The chemical problem at this site was to cover a largely helical surface on which aromatic and aliphatic side chains lay among small polar and basic ones. A binder had to bury the nonpolar groups without leaving the polar ones short of partners. The target was a retinoblastoma-associated protein N-terminal domain-containing protein from unclassified Rotaria, possibly a single domain of it, and the binder was a 91-residue minibinder.

Target sequence: MSNNNDENESIEMLYSKLCLDLNMDVETKLDAWRSYEHIRKHYVLEGDQLHWLAVSLYISCRKCLYITTTTTTNDNNPISISRLLKSSNNLELIVFFDKLHKWEDMANLPDSIRSKIDQVEHAFNISSIIFEKYTKNIY

Starting binder sequence: MDKEEFRNRLEIMEYQYEKAKEIEKMVEKGPKEDREKIKELVKEMKKYADLFKKAAKKGNVDEAEKYFEEFERLWDEAIKVVMKINERKKQ

This is the structural model for those sequences.
Amino acid sequence: MSNNNDENESIEMLYSKLCLDLNMDVETKLDAWRSYEHIRKHYVLEGDQLHWLAVSLYISCRKCLYITTTTTTNDNNPISISRLLKSSNNLELIVFFDKLHKWEDMANLPDSIRSKIDQVEHAFNISSIIFEKYTKNIY
Amino acid sequence: MDKEEFRNRLEIMEYQYEKAKEIEKMVEKGPKEDREKIKELVKEMKKYADLFKKAAKKGNVDEAEKYFEEFERLWDEAIKVVMKINERKKQ
């Protein structure tokens, strides 16, 4: 009878809050939503849907710098992955990259883009391991 | 340096900067020397991230590279402060 007991807000509302928190432009917001809807029609996306939308938003942010840079959007501000994760129900870094790799396969992204994302992931993993190792017992 | 490389470096710097700010919060209750050192490092990291962005917009690859290298040095310095705190805490 009852389902979705844990969701008090629609996924559309949660996604709009995420984009507002990140000050996302309308084009990127719409592109990521359309990509999410497209992927969802062809694949079962397990787990927290806001996490998948965060992944879609990240990819759209990278894409829109190339496609729609004729606007006066102030700069090529990269999305802050730290803020993205925090605003997506404290999505863990490891989970984010795991979902991102699955998304890359589902969306059939070019190897050139995958390679650049792998470089970012590597740098983030090194920085995260060092941070966690040395700050775990600082207090 | 191509556009994807600039973006990757901006993303890396943003992540490290946010972690450095977390370190700044963690050392708030610690010795004055640690607080002031981390505060200065975080301030300098922000400075060089902004300089990197400006150099990248101008297409000045050599300056962007120098600013990124300086940012990474400052990140390493922040980590060294934390490492020293941990060494002092080991009994």

All structures were predicted, and every statement about binding rests on a computed assessment of those structures, not on measurement. In the starting design, helix 1 of the binder ran from target R62 and K116 past F124 and S127 to F131, while helix 3 lay against target S127, I130, Y134 and I138. Edit positions refer to the binder throughout.

The first variant changed I to V at position 85, in helix 3, and was predicted to bind worse than the starting design. Both side chains rested against target I138, but valine is one carbon smaller and may have covered it less fully. At the far end of the interface, binder K3 and E4 also lost their contacts with target Y66. The edit was not kept.

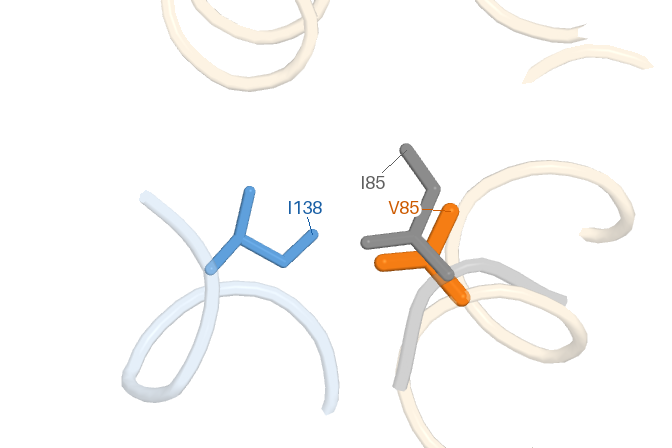
I to V at position 85 beside target I138, with the old side chain in gray, the new one in orange and target residues in blue. Only one of the repeated predictions is pictured each time, with dashes for its possible hydrogen bonds; the text counts only contacts that most of the models share.

Changing Y to W at position 15, in helix 1, was predicted to strengthen binding. The tyrosine had lain against target F124 and S127, and the tryptophan kept both while also reaching L93 and S128. The larger ring probably buried more of this partly nonpolar patch, outweighing a few contacts lost elsewhere along the helix. This variant became the best design so far.

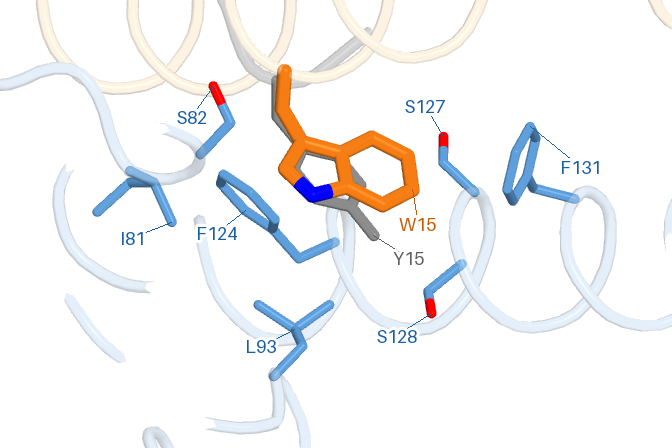
Y to W at position 15, with target L93, F124, S127 and S128.

A variant with L to Y at position 10, K to L at position 19 and G to P at position 30 underperformed by a wide margin in silico. Y10 found target P78, and L19 added target S127 to the F131 contact that lysine had made, while P30, in a loop, lost a faint contact with target Y139. Binder W15 traded target S127 and S128 for S82. That rearrangement or the rigid proline may have been costly, but the effects could not be separated.

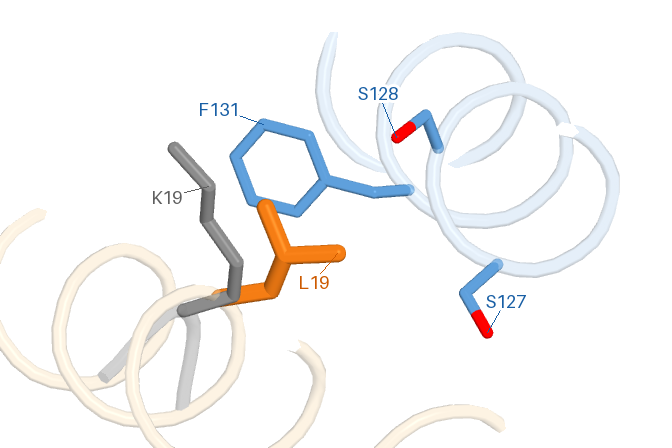
K to L at position 19, with target S127, S128 and F131.

On its own, W to F at position 75, in helix 3, was predicted to bind far more weakly than the best design so far. The tryptophan had rested on target F131, whereas the smaller phenylalanine met S127 instead, and binder W15 shifted from target S127 and S128 toward S82 and L85. In this setting, the loss of an aromatic pairing with F131 was a plausible cause.

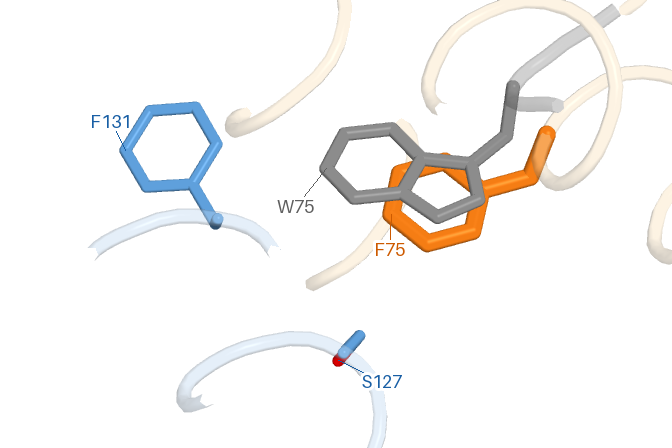
W to F at position 75, with target S127 and F131.

Combining E to I at position 11, K to R at position 53 and I to Q at position 79 was predicted to weaken binding severely, and the binder could not be placed reliably. E11 had formed a salt bridge with target R62 and a hydrogen bond with Y58, neither of which an isoleucine side chain can make. Glutamine put a polar group where isoleucine had touched target I130, while K53 had made no lasting contact. Either interface edit could have been responsible.

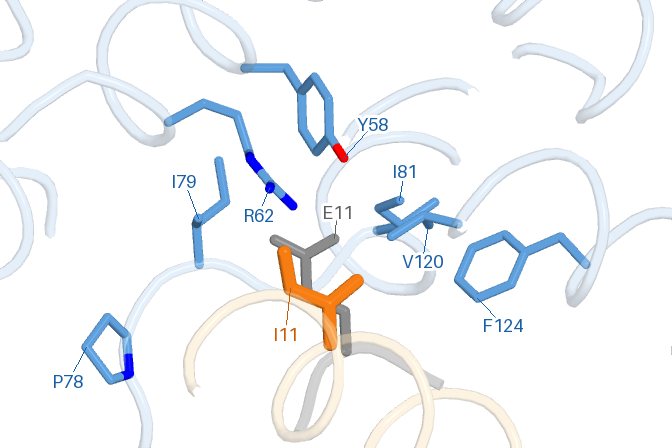
E to I at position 11, with target Y58, R62, I81 and F124.

Three edits in helix 3, M to K at position 83, I to V at position 85 and N to S at position 86, together outperformed the best design so far in silico. K83 lay against target Y134 as methionine had, presumably through the nonpolar stem of its side chain. V85 kept target I138 but not Y139, and S86 gave up a hydrogen bond to the Y134 backbone, only grazing Y134 and N137. Binder W75 gained target S127, but the contacts did not otherwise explain the improvement. All three edits were carried forward, although V85 had been unfavorable alone.

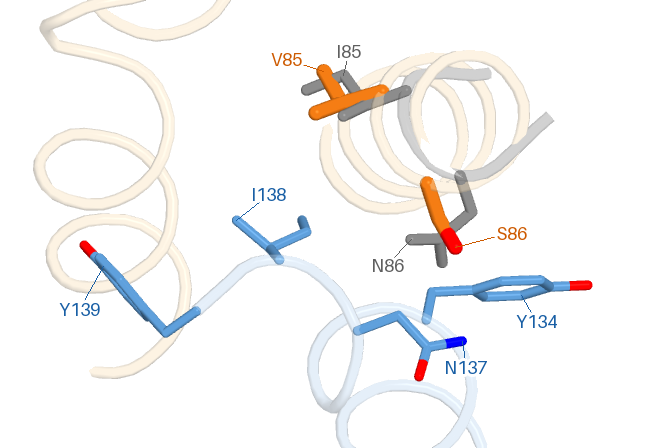
N to S at position 86 and I to V at position 85, with target Y134, N137, I138 and Y139.

With I to A at position 12, W to Y at position 15 and R to K at position 73, the next variant was predicted to bind much worse. A12 still met target A123 and F124, and position 73 stayed off the interface. Y15 kept target F124 and S128, lost S127, and gained L93 and a hydrogen bond to E132, while the start of helix 1 lost polar links to target K116. The result agreed with the earlier preference for tryptophan, without isolating it.

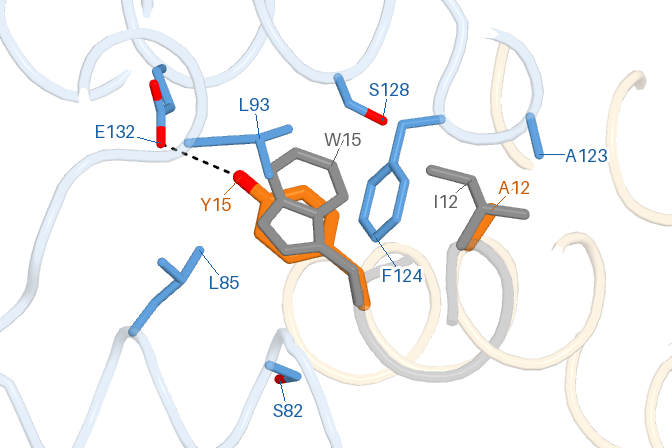
W to Y at position 15 and I to A at position 12, with target L93, A123, F124, S128 and E132.

A large drop in predicted binding followed R to F at position 7, K to R at position 83 and K to S at position 90. F7 removed a positive charge from beside target R62 and contacted R62, L65, P78 and I79, which looked chemically favorable. R83 kept target Y134, and S90 lost only a marginal contact with N137. Neighboring losses, including the salt bridge from binder D2 to target K116, may have mattered, but the edited positions offered no clear explanation.

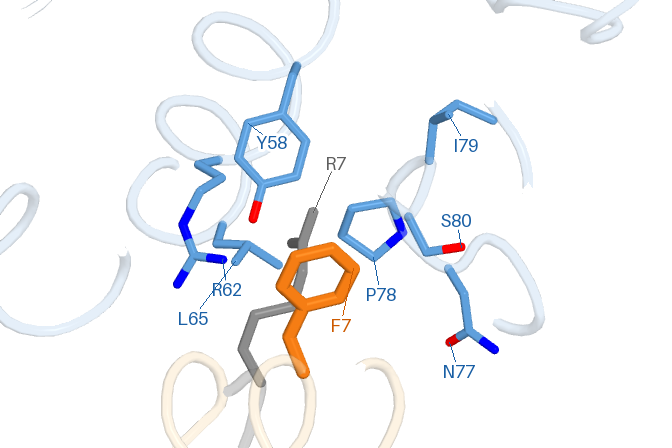
R to F at position 7, with target R62, L65, P78 and I79.

The variant carrying D to Y at position 2, R to D at position 7 and L to D at position 10 was predicted to bind far more weakly. Y2 could not keep the salt bridge to target K116, D7 scarcely reached target R62, and D10 lost the nonpolar contact with target P78. The binder shifted, and its E4 and N8 lost their bonds to R62. Short acidic side chains apparently could not replace the packing of the longer ones, even near a positive charge.

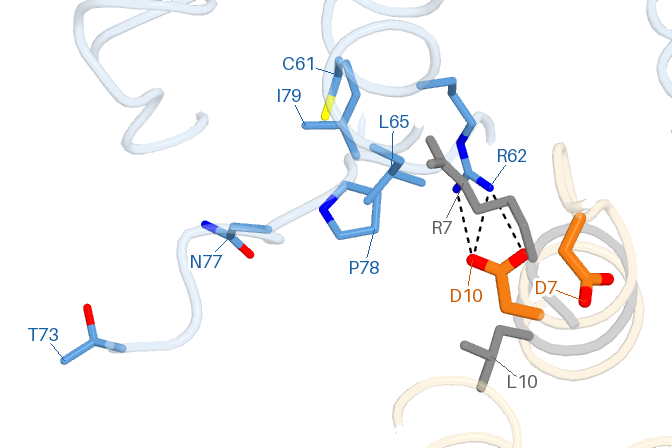
R to D at position 7 and L to D at position 10, with target C61, R62 and P78.

Changing E to K at position 11, K to G at position 53 and K to E at position 83 underperformed heavily in silico and left no dependable model of the complex. Lysine put a like charge where E11 had paired with target R62 and hydrogen-bonded to Y58. K53 had only brushed target D75, but glycine may have destabilized helix 2, and E83 brought an acid to the position facing target Y134. Charge repulsion was thus one of several possible causes.

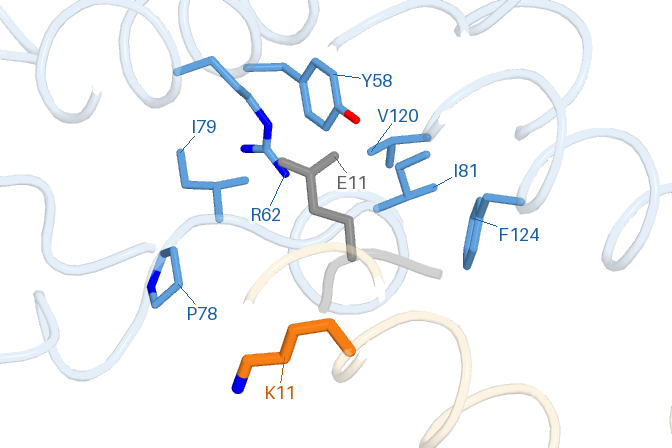
E to K at position 11, with target Y58, R62, I81 and F124.

Together, R to E at position 7, N to V at position 8 and M to V at position 26 were predicted to weaken binding greatly. E7 barely reached target R62 and L65. V8 stayed against target V120 but could not reproduce the asparagine's hydrogen bonds to R62 and the K116 backbone, and the salt bridges from binder D2 and E4 also disappeared. Since V26 kept target T135 and I138 and added Y139, the loss more likely arose in the polar network.

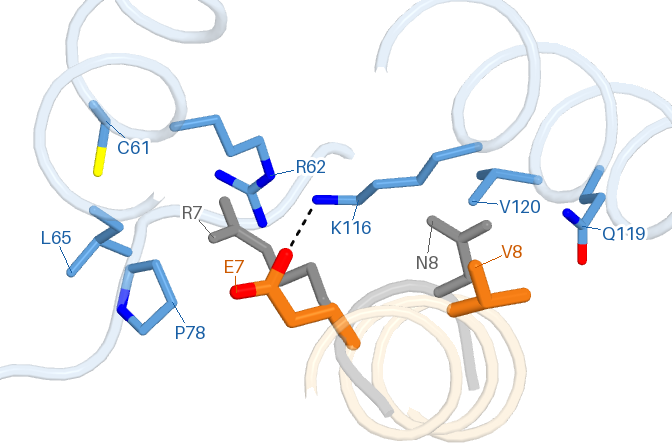
R to E at position 7 and N to V at position 8, with target R62, L65, K116 and V120.

W to F at position 75 was then tested alone on the current best design so far, and it was predicted to bind far worse. The tryptophan had spanned target S127 and F131, while the phenylalanine reached only S127. Binder E22 and M26 picked up F131, but this apparently did not make up for the ring contact.

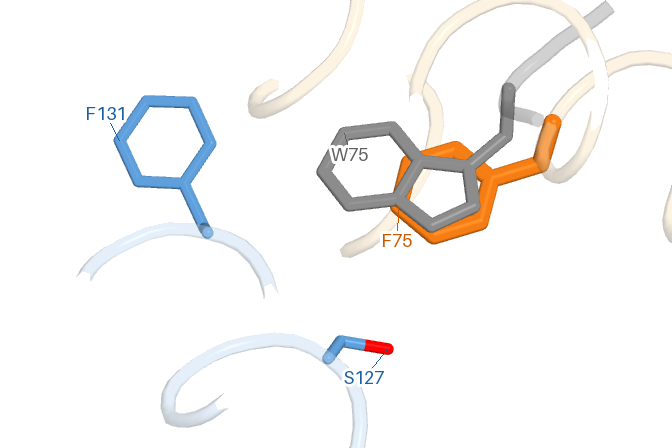
W to F at position 75, with target S127 and F131.

A variant combining I to A at position 12, V to I at position 27 and W to F at position 75 was predicted to bind more tightly. The binder settled into a different position, in which F75 contacted target S127, S128 and F131. A12 kept target A123 and F124, I27 made no lasting target contact, and binder E14 and W15 gained target S82 and L93, respectively. The smaller residue at position 12 may have let phenylalanine reach F131, which it had missed when introduced alone, although a role for I27 could not be excluded. All three edits entered the best design so far.

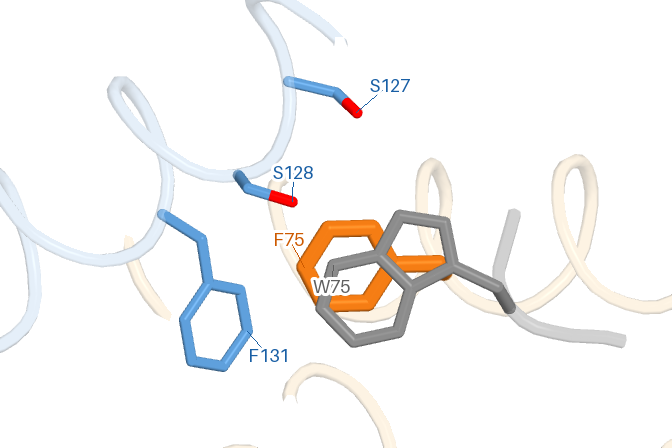
W to F at position 75, with target S127, S128 and F131.

Changing V to S at position 61, I to L at position 79 and K to Q at position 90 was predicted to weaken binding sharply. L79 kept target S127 and F131 but lost Y134, suggesting that the branching of isoleucine fitted this surface better. Q90 retained only a faint contact with target N137, where lysine had lain. Position 61 was away from the target, so serine there would probably have acted through the binder's own fold.

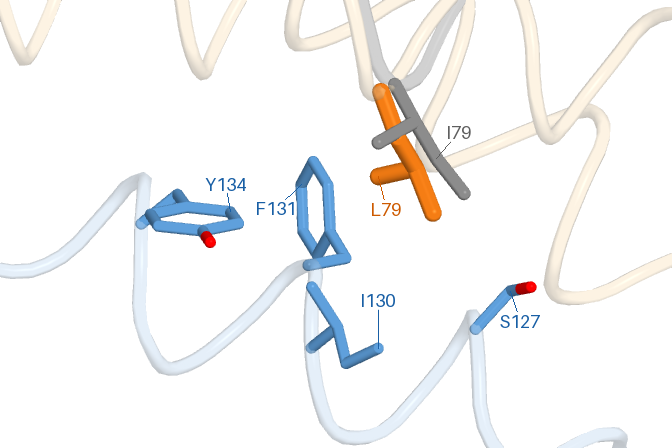
I to L at position 79, with target S127, F131 and Y134.

The combination of E to N at position 11, I to T at position 79 and S to N at position 86 markedly underperformed in silico. E11 had by then become peripheral, and N11 gained hydrogen bonds to the backbone of target I81 and S82. However, the smaller, more polar T79 exchanged target S127, F131 and Y134 for I130, and N86 lost the serine's hydrogen bond to target N137. The losses along helix 3 probably outweighed the new bonds.

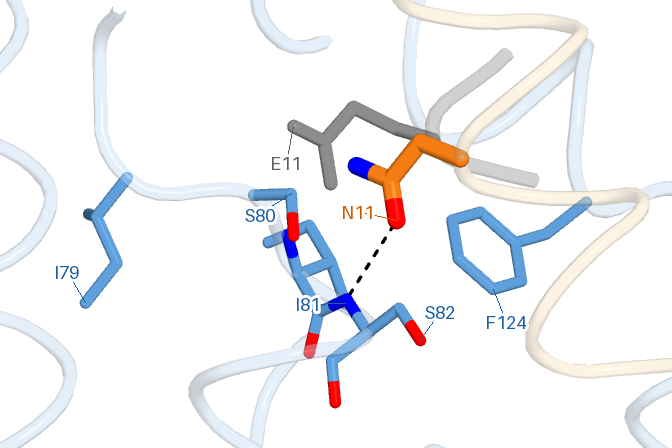
E to N at position 11, with target S80, I81 and S82.

With R to F at position 7, W to H at position 15 and S to Y at position 86, the binder was predicted to bind much more weakly, and its placement was uncertain. R7 had rested on target L65 and P78, W15 had spanned target S82, L93, F124, S128 and E132, and S86 had fitted against target Y134 and N137. Histidine may have been too small and polar for its site, or tyrosine too bulky for its own.

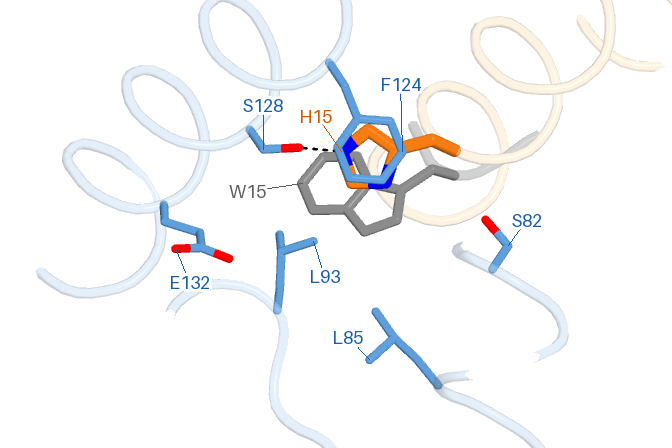
W to H at position 15, with target S82, L93, F124, S128 and E132.

A variant with W to Y at position 15, F to W at position 75 and I to L at position 79 was predicted to bind far worse. Y15 kept target L93, F124 and S128 and gained S127, but lost S82 and E132. W75 touched only target S127, and L79 moved to target I130. Neither helix 3 residue then reached F131, which suggested that the fit to this ring mattered more than side-chain size at position 75.

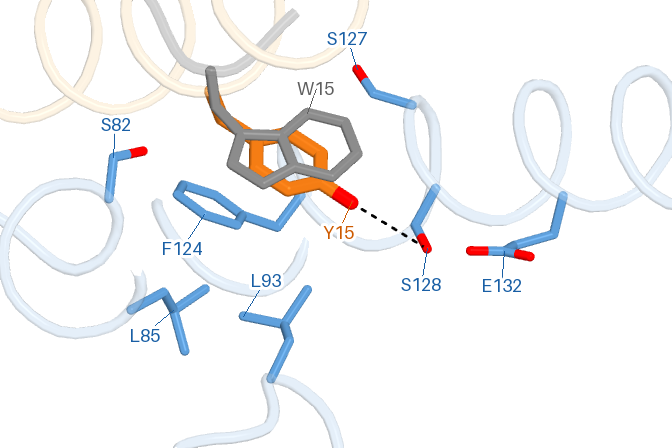
W to Y at position 15, with target S82, L93, F124, S128 and E132.

Changing R to W at position 7, N to L at position 8 and W to N at position 15 underperformed substantially in silico. The binder shifted, with W7 hydrogen-bonding to target Y58 and lying against R62, I113, K116 and I117. L8 lost the hydrogen bond to target R62, N15 was left with target F124 and a hydrogen bond to S127, and binder A12 came away from target A123 and F124. Extensive new contact at one end apparently did not offset the losses in the center.

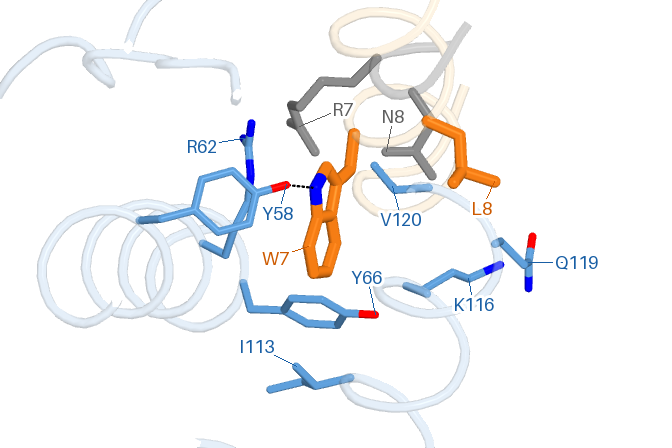
R to W at position 7 and N to L at position 8, with target Y58, R62, I113 and K116.

The best design overall came from the thirteenth variant and carried A12, W15, I27, F75, K83, V85 and S86. It had a confidently modelled interface and was predicted to bind far better than the starting design.

Final binder sequence: MDKEEFRNRLEAMEWQYEKAKEIEKMIEKGPKEDREKIKELVKEMKKYADLFKKAAKKGNVDEAEKYFEEFERLFDEAIKVVKKVSERKKQ

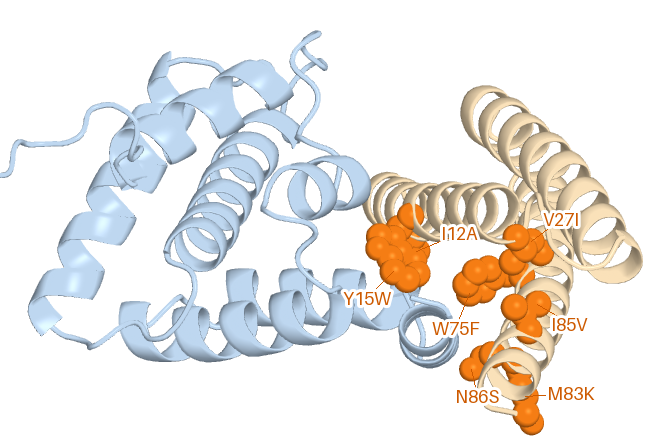
The final complex, with the target in pale blue, the binder in pale orange and the side chains that differ from the start as orange spheres.

The predictions favored a large aromatic side chain at binder position 15, against target L93, F124 and S128, and tryptophan there was the only edit shown to help alone. They also favored an aromatic ring at position 75 that reached target F131. Tryptophan served beside I12 and V27, whereas phenylalanine was favored only together with A12 and I27. Binder I79, V82 and V85 supplied branched nonpolar cover for target F131, Y134 and I138, with K83 against Y134 and a small hydrogen-bonding S86 beside N137. At the other end, the favored design paired binder E4 with target R62 and K116, bonded N8 to R62, and laid the long side chain of R7 against L65 and P78.

The predictions disfavored variants with smaller residues at position 15, leucine or polar residues at position 79, nonpolar residues at position 8, or any tested replacement of R7 or E11. Most of that evidence came from combined edits, so it applies less firmly to any one position. Added peripheral contacts did not rescue variants whose central packing had loosened, and an edit that was unfavorable alone could still belong to a favorable combination.